Designing a minibinder for the general stress protein CsbD from Betaproteobacteria bacterium

Target sequence: MKWERIEGNWSEYKLNARTRWSRLTRGDLDRIAGNRERLVGKICEAYGMSAEEAQQQLAAWRAALREVNPLR

Starting binder: HLSKEEIIEIIKRIIRIIKRIIKRIESIIIRLIEILDETEEEKEESEDDEEKKEELEEIIEIIHEIQDILNEILDFFYEMLRYFKRLLAAQ

This is the structural model for those sequences.
């Protein structure tokens, strides 16, 4: 799934992202506003992981969005 | 001795089972998020009660640990789903 689609529909993806990275609060996700780099930064901050690892999790999350239910 | 059609049907059944498992685990994670939000609100309302605040912080960490484990399990099932979908496409 292309990031532009996620960003343009962020309200629909916020809960799903939160199920994946539950340490991110609702306020965190609102401030991210679908920005990929902000999401990566918050994941790194909350989980104490490298940007490279966070990008890998993000890629896996995007792939999973296509596999089960490309979303509601 | 299984026919090609029987093999395809078995793979489709496995995929359906995996999707069901994923959906149930995601539902549990959503319920834990609801509990987490309620617990965080109670913690904010208890700023002046240090003992209560510490108790609520312990609960929050336990929920985070459970969610981390559930997400590891989900990663496994998403890999299985991807594998069997590729196997089906190869038939």
């Amino acid at each position: 799934m292309k990031w532009e689609r996620i960003e343009g529909n962020w309200s629909e993806y916020k809960l799903n992202a939160r199920t994946r990275w539950s340490r991110l609060t609702r306020g965190d996700l609102d401030r991210i506003a679908g920005n990929r780099e902000r999401l990566v930064g918050k994941i790194c901050e909350a989980y104490g992981m490298s940007a490279e690892e966070a990008q890998q999790q993000l890629a896996a999350w995007r792939a999973a969005l296509r596999e089960v239910n490309p979303l509601r | 001795h299984l026919s090609k059609e029987e093999i395809i049907e078995i793979i489709k059944r496995i995929i359906r089972i995996i999707k069901r498992i994923i959906k149930r685990i995601e539902s549990i994670i959503i319920r834990l998020i609801e509990i987490l939000d309620e617990t965080e609100e109670e913690k904010e309302e208890s700023e002046d009660d240090e003992e209560k605040k510490e108790e609520l912080e312990e609960i929050i960490e336990i929920i985070h640990e459970i969610q981390d484990i559930l997400n590891e399990i989900l990663d496994f099932f998403y890999e299985m789903l991807r594998y069997f979908k590729r196997l089906l496409a190869a038939q």

Every structure and every statement about binding here comes from computation, not from experiment.

1. Problem: The starting binder is the first template. Its Gln67 hydrogen-bonds to target Ser22, and its Tyr78 rests on target Val68. What follows from Gln67 to Leu with Tyr78 to Val? Solution: Predicted affinity is about the same, so the template stays. Leu67 still packs against Ser22, without the hydrogen bond, while Val78 only grazes target Ala64.

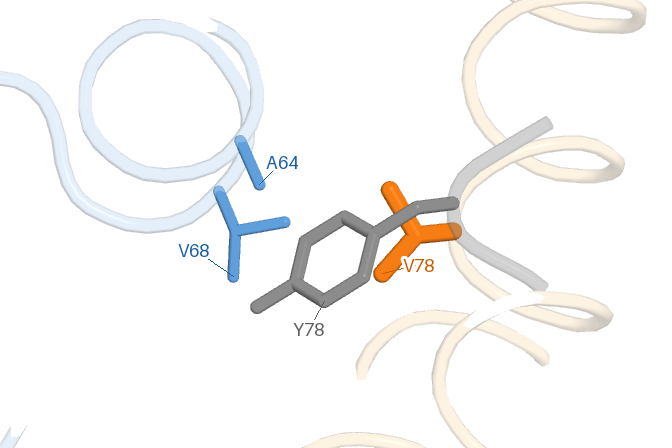
Tyr78 to Val near target Ala64 and Val68, with the old side chain gray, the new one orange and target residues blue. These views use one predicted model apiece and draw its polar contacts as dashes; only those that persist from model to model count as bonds in the text.

2. Problem: Binder Ile33 packs against target Arg18 and Thr19, and binder Leu81 brushes target Val68. How do Ile33 to Glu and Leu81 to Ile fare? Solution: The predicted loss is large, and no reliable binding position emerges. Putting a charge into a nonpolar contact may be costly.

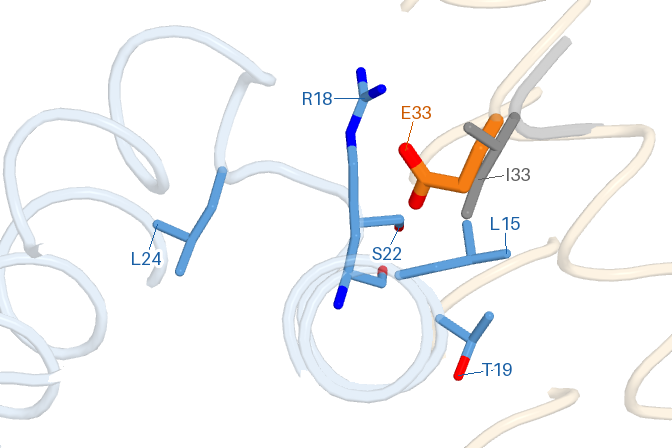
Ile33 to Glu, overlaid on the template's pose, near target Arg18 and Thr19.

3. Problem: Binder Ile29 and Ile30 lie against target Thr19, and binder Leu36 skims target Arg18 and Ser22. What about Ile29 to Tyr, Ile30 to Thr and Leu36 to Met? Solution: By the model, binding is far less likely. The placement is uncertain, though a bulky ring and a polar side chain could disturb the packing around Thr19.

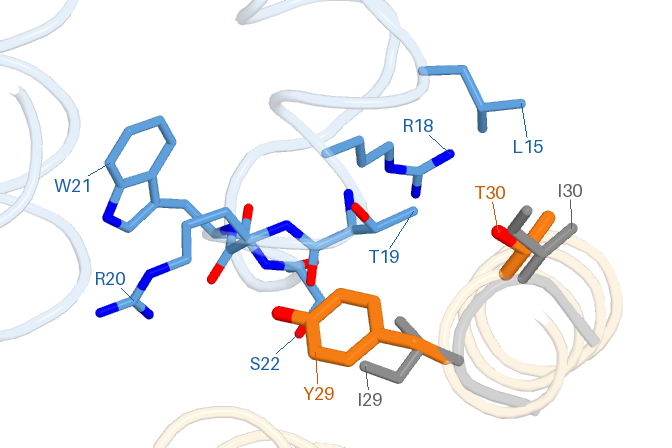
Ile29 to Tyr and Ile30 to Thr, overlaid on the template's pose, near target Thr19.

4. Problem: Binder Lys85 has no lasting target contact. What does Lys85 to Asn do? Solution: Predicted affinity is essentially unchanged, and the template stays. Asn85 has no steady partner either, which probably explains the tie.

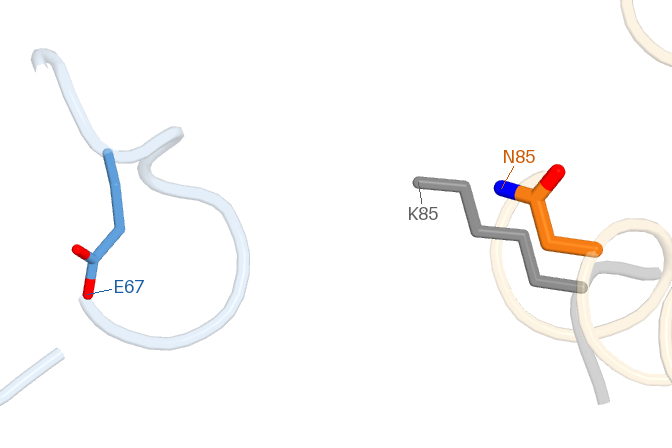
Lys85 to Asn near target Glu67.

5. Problem: Binder Ile33 sits on target Arg18 and Thr19, binder Asp68 forms a salt bridge with target Arg23, and binder Lys85 is free. What comes of Ile33 to Tyr, Asp68 to Trp and Lys85 to Asn? Solution: Predicted affinity is much lower, with no dependable pose. Asn85 is neutral alone, so crowding by one or both rings is the likelier cause.

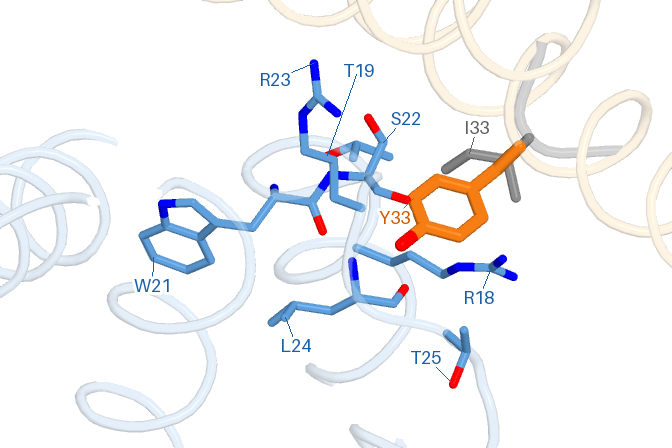
Ile33 to Tyr, overlaid on the template's pose, near target Arg18, Thr19 and Ser22.

6. Problem: Binder Ile33 meets target Arg18 and Thr19, binder His64 hydrogen-bonds to target Arg23, and binder Lys85 is unpaired. How do Ile33 to Gln, His64 to Tyr and Lys85 to Tyr compare? Solution: A large predicted loss results, and the model cannot settle on a complex. Replacing Ile33 is a recurring suspect, but is not isolated here.

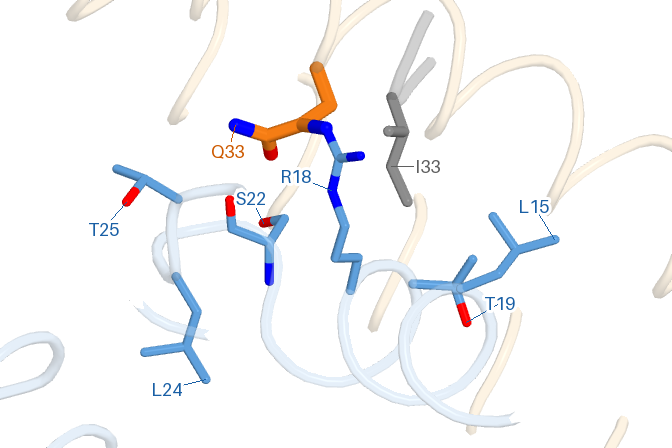
Ile33 to Gln near target Leu15, Arg18 and Thr19.

7. Problem: Binder Ile22, on the first helix, only just reaches target Val68. What is the effect of Ile22 to Phe? Solution: This is a predicted gain, and the variant becomes the template. Phe22 packs against Val68, probably because the longer nonpolar side chain closes a gap. Binder Tyr78 also gains contact with target Glu67.

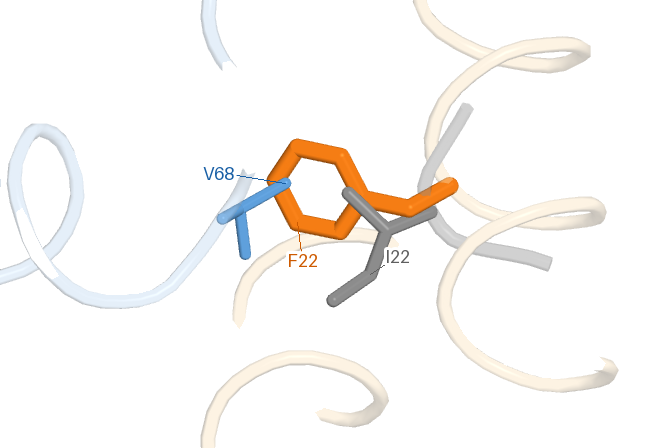
Ile22 to Phe beside target Val68.

8. Problem: Binder Ile29 touches target Thr19, binder Ile33 touches target Arg18 and Thr19, and binder Glu41 has no steady partner. What happens with Ile29 to Met, Ile33 to Val and Glu41 to Asp? Solution: Predicted affinity is lower. Met29 and Val33 keep those partners and Asp41 grazes target Arg26, but binder Ile30 leaves Thr19, suggesting looser packing.

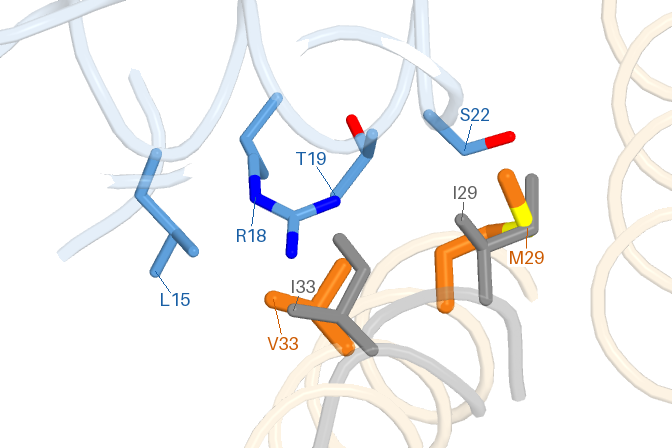
Ile33 to Val and Ile29 to Met near target Arg18 and Thr19.

9. Problem: On the binder's second helix, His64 packs against target Arg23, and Tyr78 against target Ala64 and Glu67. How do His64 to Trp and Tyr78 to His fare? Solution: The variant is less likely to bind, by the model. Trp64 stays on Arg23, but binder Glu61 loses its salt bridge there, and the smaller His78 hardly reaches Glu67. Either change could be responsible.

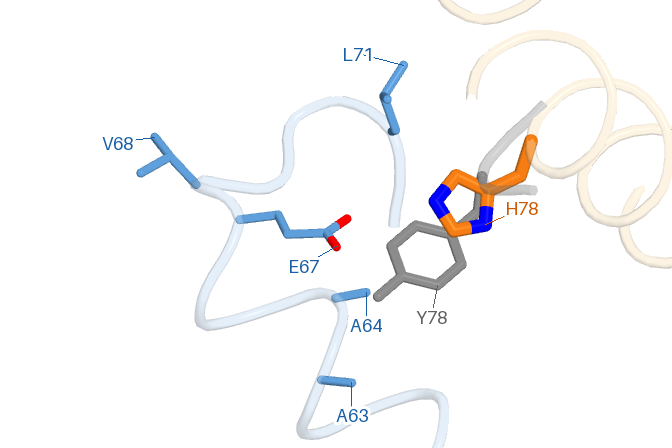
Tyr78 to His near target Ala64 and Glu67.

10. Problem: Binder Ile33 rests on target Arg18 and Thr19. What does Ile33 to Val do alone? Solution: It brings a predicted loss. Val33 keeps both partners, but binder Ile30 loses target Leu15. Valine is one carbon smaller and less suited to helices, so it may support this patch less well.

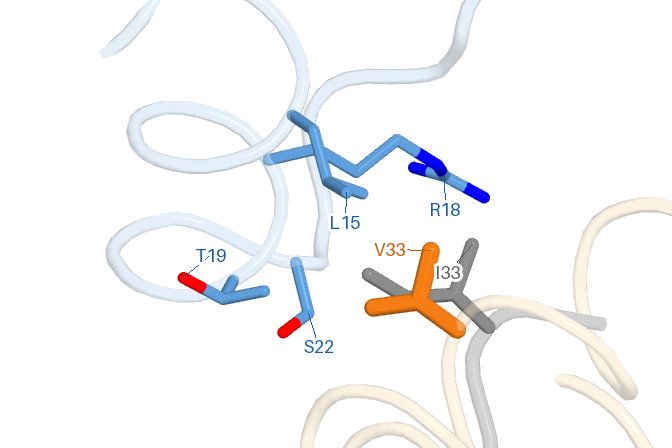
Ile33 to Val near target Leu15, Arg18 and Thr19.

11. Problem: Binder Ile29 lies on target Thr19, binder Gln67 on target Ser22, and binder Tyr78 on target Ala64 and Glu67. What follows from Ile29 to Gln, Gln67 to Lys and Tyr78 to Phe? Solution: Predicted affinity falls sharply. All keep their partners, and Phe78 adds target Ala63. Lys67 hydrogen-bonds to the Thr19 backbone while binder Asn71 loses that bond. The contacts do not explain so large a drop.

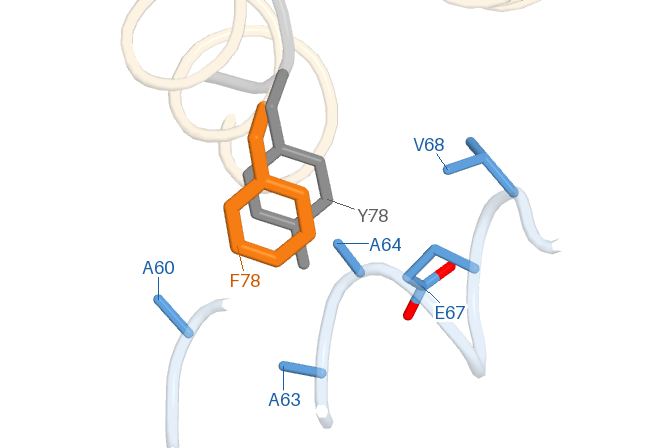
Tyr78 to Phe near target Ala63, Ala64 and Glu67.

12. Problem: Binder Asp37 forms salt bridges with target Arg18 and Arg26, and binder Leu81 skims target Glu67 and Val68. What about Asp37 to Asn with Leu81 to Tyr? Solution: The model rates binding less likely. Asn37 keeps only a hydrogen bond to Arg18, while Tyr81 packs on target Pro70 and Leu71. The lost charge pairing may outweigh the added packing.

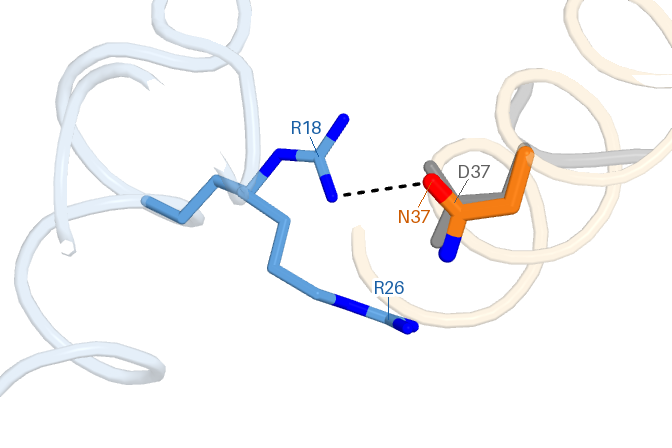
Asp37 to Asn near target Arg18 and Arg26.

13. Problem: Binder Glu26 grazes target Asn16, binder Asp37 pairs with target Arg18 and Arg26, and binder Asp68 pairs with target Arg23. What comes of Glu26 to Lys, Asp37 to Glu and Asp68 to Ala? Solution: Predicted affinity is higher, and all three enter the template. In a shifted pose, Lys26 hydrogen-bonds to target Asn16 and Thr19, Glu37 keeps the salt bridges and packs on Arg26, and binder Glu40 pairs with Arg18. Ala68 has no steady contact. Longer side chains may help, but the credit cannot be divided.

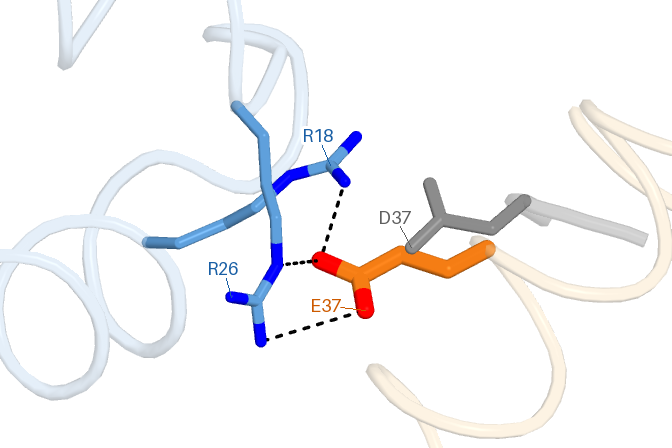
Asp37 to Glu near target Arg18 and Arg26.

14. Problem: Binder Ile29 packs on target Thr19, while binder Asn71 hydrogen-bonds to that residue's backbone and touches target Arg20. How do Ile29 to Ser and Asn71 to His compare? Solution: The result is a predicted loss. His71 preserves the backbone bond, but Ser29 scarcely reaches Thr19 and binder Lys26 loses its hydrogen bonds. Serine may be too small here.

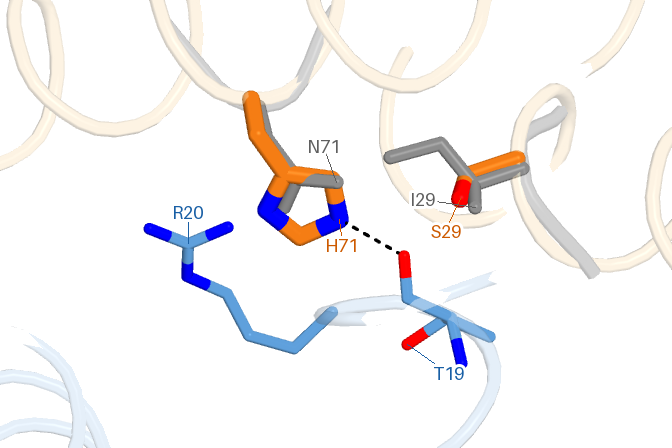
Asn71 to His and Ile29 to Ser near target Thr19 and Arg20.

15. Problem: Binder Ile29 rests on target Thr19, and binder Gln67 hydrogen-bonds to target Ser22 and the backbone of Thr19 and Arg20. What happens with Ile29 to Met and Gln67 to Leu? Solution: By the model, binding is more likely, and this variant becomes the template. Met29 packs on Thr19 and Leu67 on Ser22. Binder Ile30 regains target Leu15 and binder Asn71 bonds to the Arg20 backbone, although binder Asp75 loses its salt bridge to Arg20. A better nonpolar fit may offset the lost polar contacts.

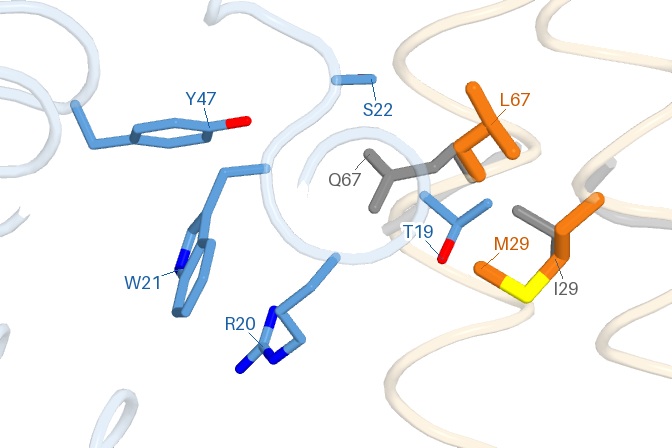
Gln67 to Leu and Ile29 to Met near target Thr19, Arg20 and Ser22.

16. Problem: Binder Ile33 now packs against target Leu15, Arg18 and Thr19. What is the effect of Ile33 to Asp? Solution: Predicted affinity is far lower. The binder adopts a different pose, in which Asp33 forms salt bridges with target Arg18 and Arg26 but leaves Thr19. Charge pairing apparently cannot replace isoleucine's nonpolar bulk.

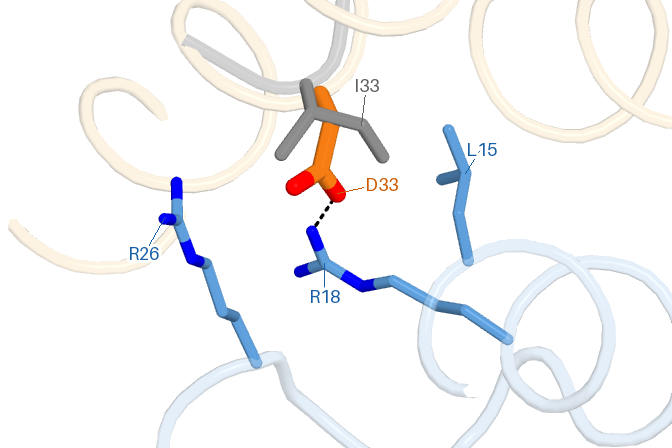
Ile33 to Asp, with the old binder overlaid on the new pose, near target Leu15, Arg18 and Arg26.

17. Problem: Binder Leu36 brushes target Arg18 and Ser22, and binder Lys85 now forms a salt bridge with target Glu67. How do Leu36 to Ala and Lys85 to Glu fare? Solution: A predicted loss follows. Ala36 has no steady contact, and Glu85 sits close to Glu67, where like charges probably repel. Binder Glu40 also loses its bridge to Arg18.

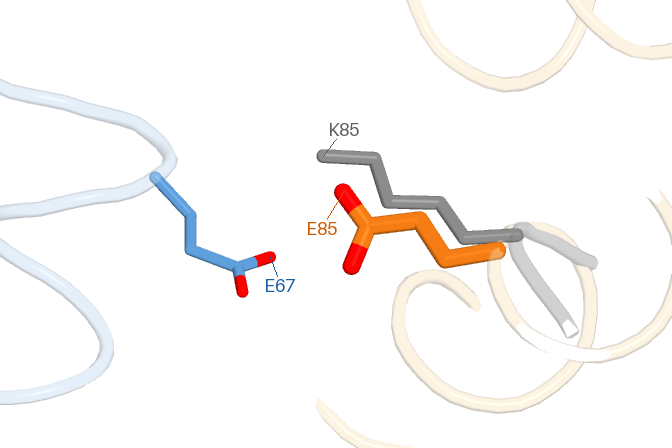
Lys85 to Glu near target Glu67.

18. Problem: Binder Lys19 skims target Glu67 and Val68, binder Glu37 pairs with target Arg18 and Arg26, and binder His64 hydrogen-bonds to target Ser22 and touches Arg23. What about Lys19 to Met, Glu37 to Tyr and His64 to Phe? Solution: The predicted loss is large, with no trustworthy pose. Removing the acid at 37 and the hydrogen-bonding ring at 64 could both contribute.

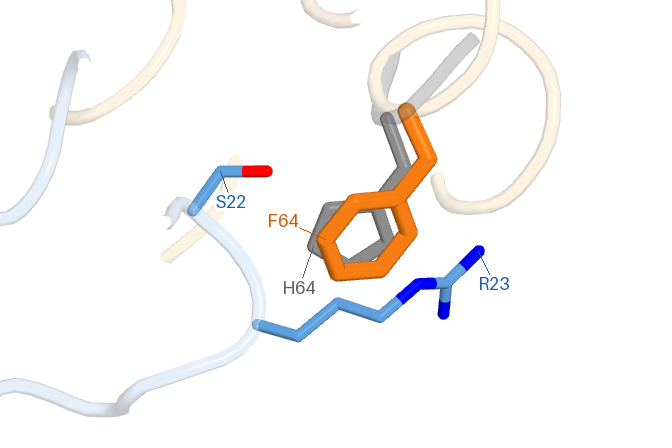
His64 to Phe, overlaid on the template's pose, near target Ser22 and Arg23.

19. Problem: Binder Glu41 makes no lasting target contact. What does Glu41 to Asp do? Solution: Predicted affinity holds level, and the template stays. Asp41 also lacks a partner, so its shorter reach probably matters little.

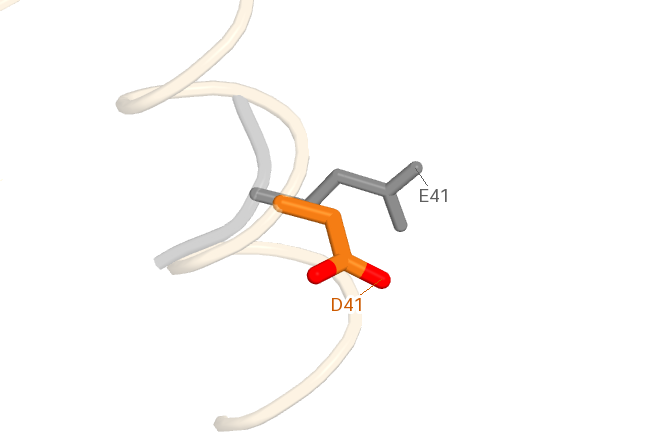
Glu41 to Asp, with no target residue close enough to draw.

The best design is variant 15, which carries Phe22, Lys26, Met29, Glu37, Leu67 and Ala68. Its modelled interface is confident, and its predicted affinity is far higher than the starting binder's.

Final binder: HLSKEEIIEIIKRIIRIIKRIFKRIKSIMIRLIEILEETEEEKEESEDDEEKKEELEEIIEIIHEILAILNEILDFFYEMLRYFKRLLAAQ

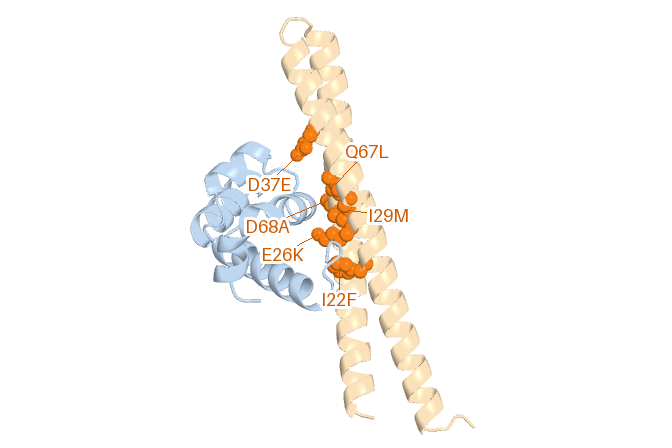
The final complex, with the target pale blue, the binder pale orange and side chains that differ from the start as orange spheres.

The predictions favor nonpolar packing bordered by complementary charges. On the binder's first helix, Met29, Ile30 and Ile33 cover target Leu15, Arg18 and Thr19, while Phe22 meets target Val68. Single substitutions give the clearest support, favoring Ile at 33 and Phe at 22. Around them, binder Lys26 hydrogen-bonds to target Asn16 and Thr19, and acids at binder 37 and 40 face target Arg18, with Glu37 also reaching Arg26.

On the binder's second helix, the favored design sets Glu61, His64 and Leu67 against the target's Ser22 and Arg23 loop. Binder Asn71 hydrogen-bonds to the backbone of target Thr19 and Arg20, binder Tyr78 covers target Ala63, Ala64 and Glu67, and binder Lys85 pairs with that glutamate.

The predictions argue against shrinking or charging binder position 33. With less certainty, because these substitutions come in combinations, they also disfavor polar residues at 29, loss of the acid at 37, larger rings at 64 and an acid at 85.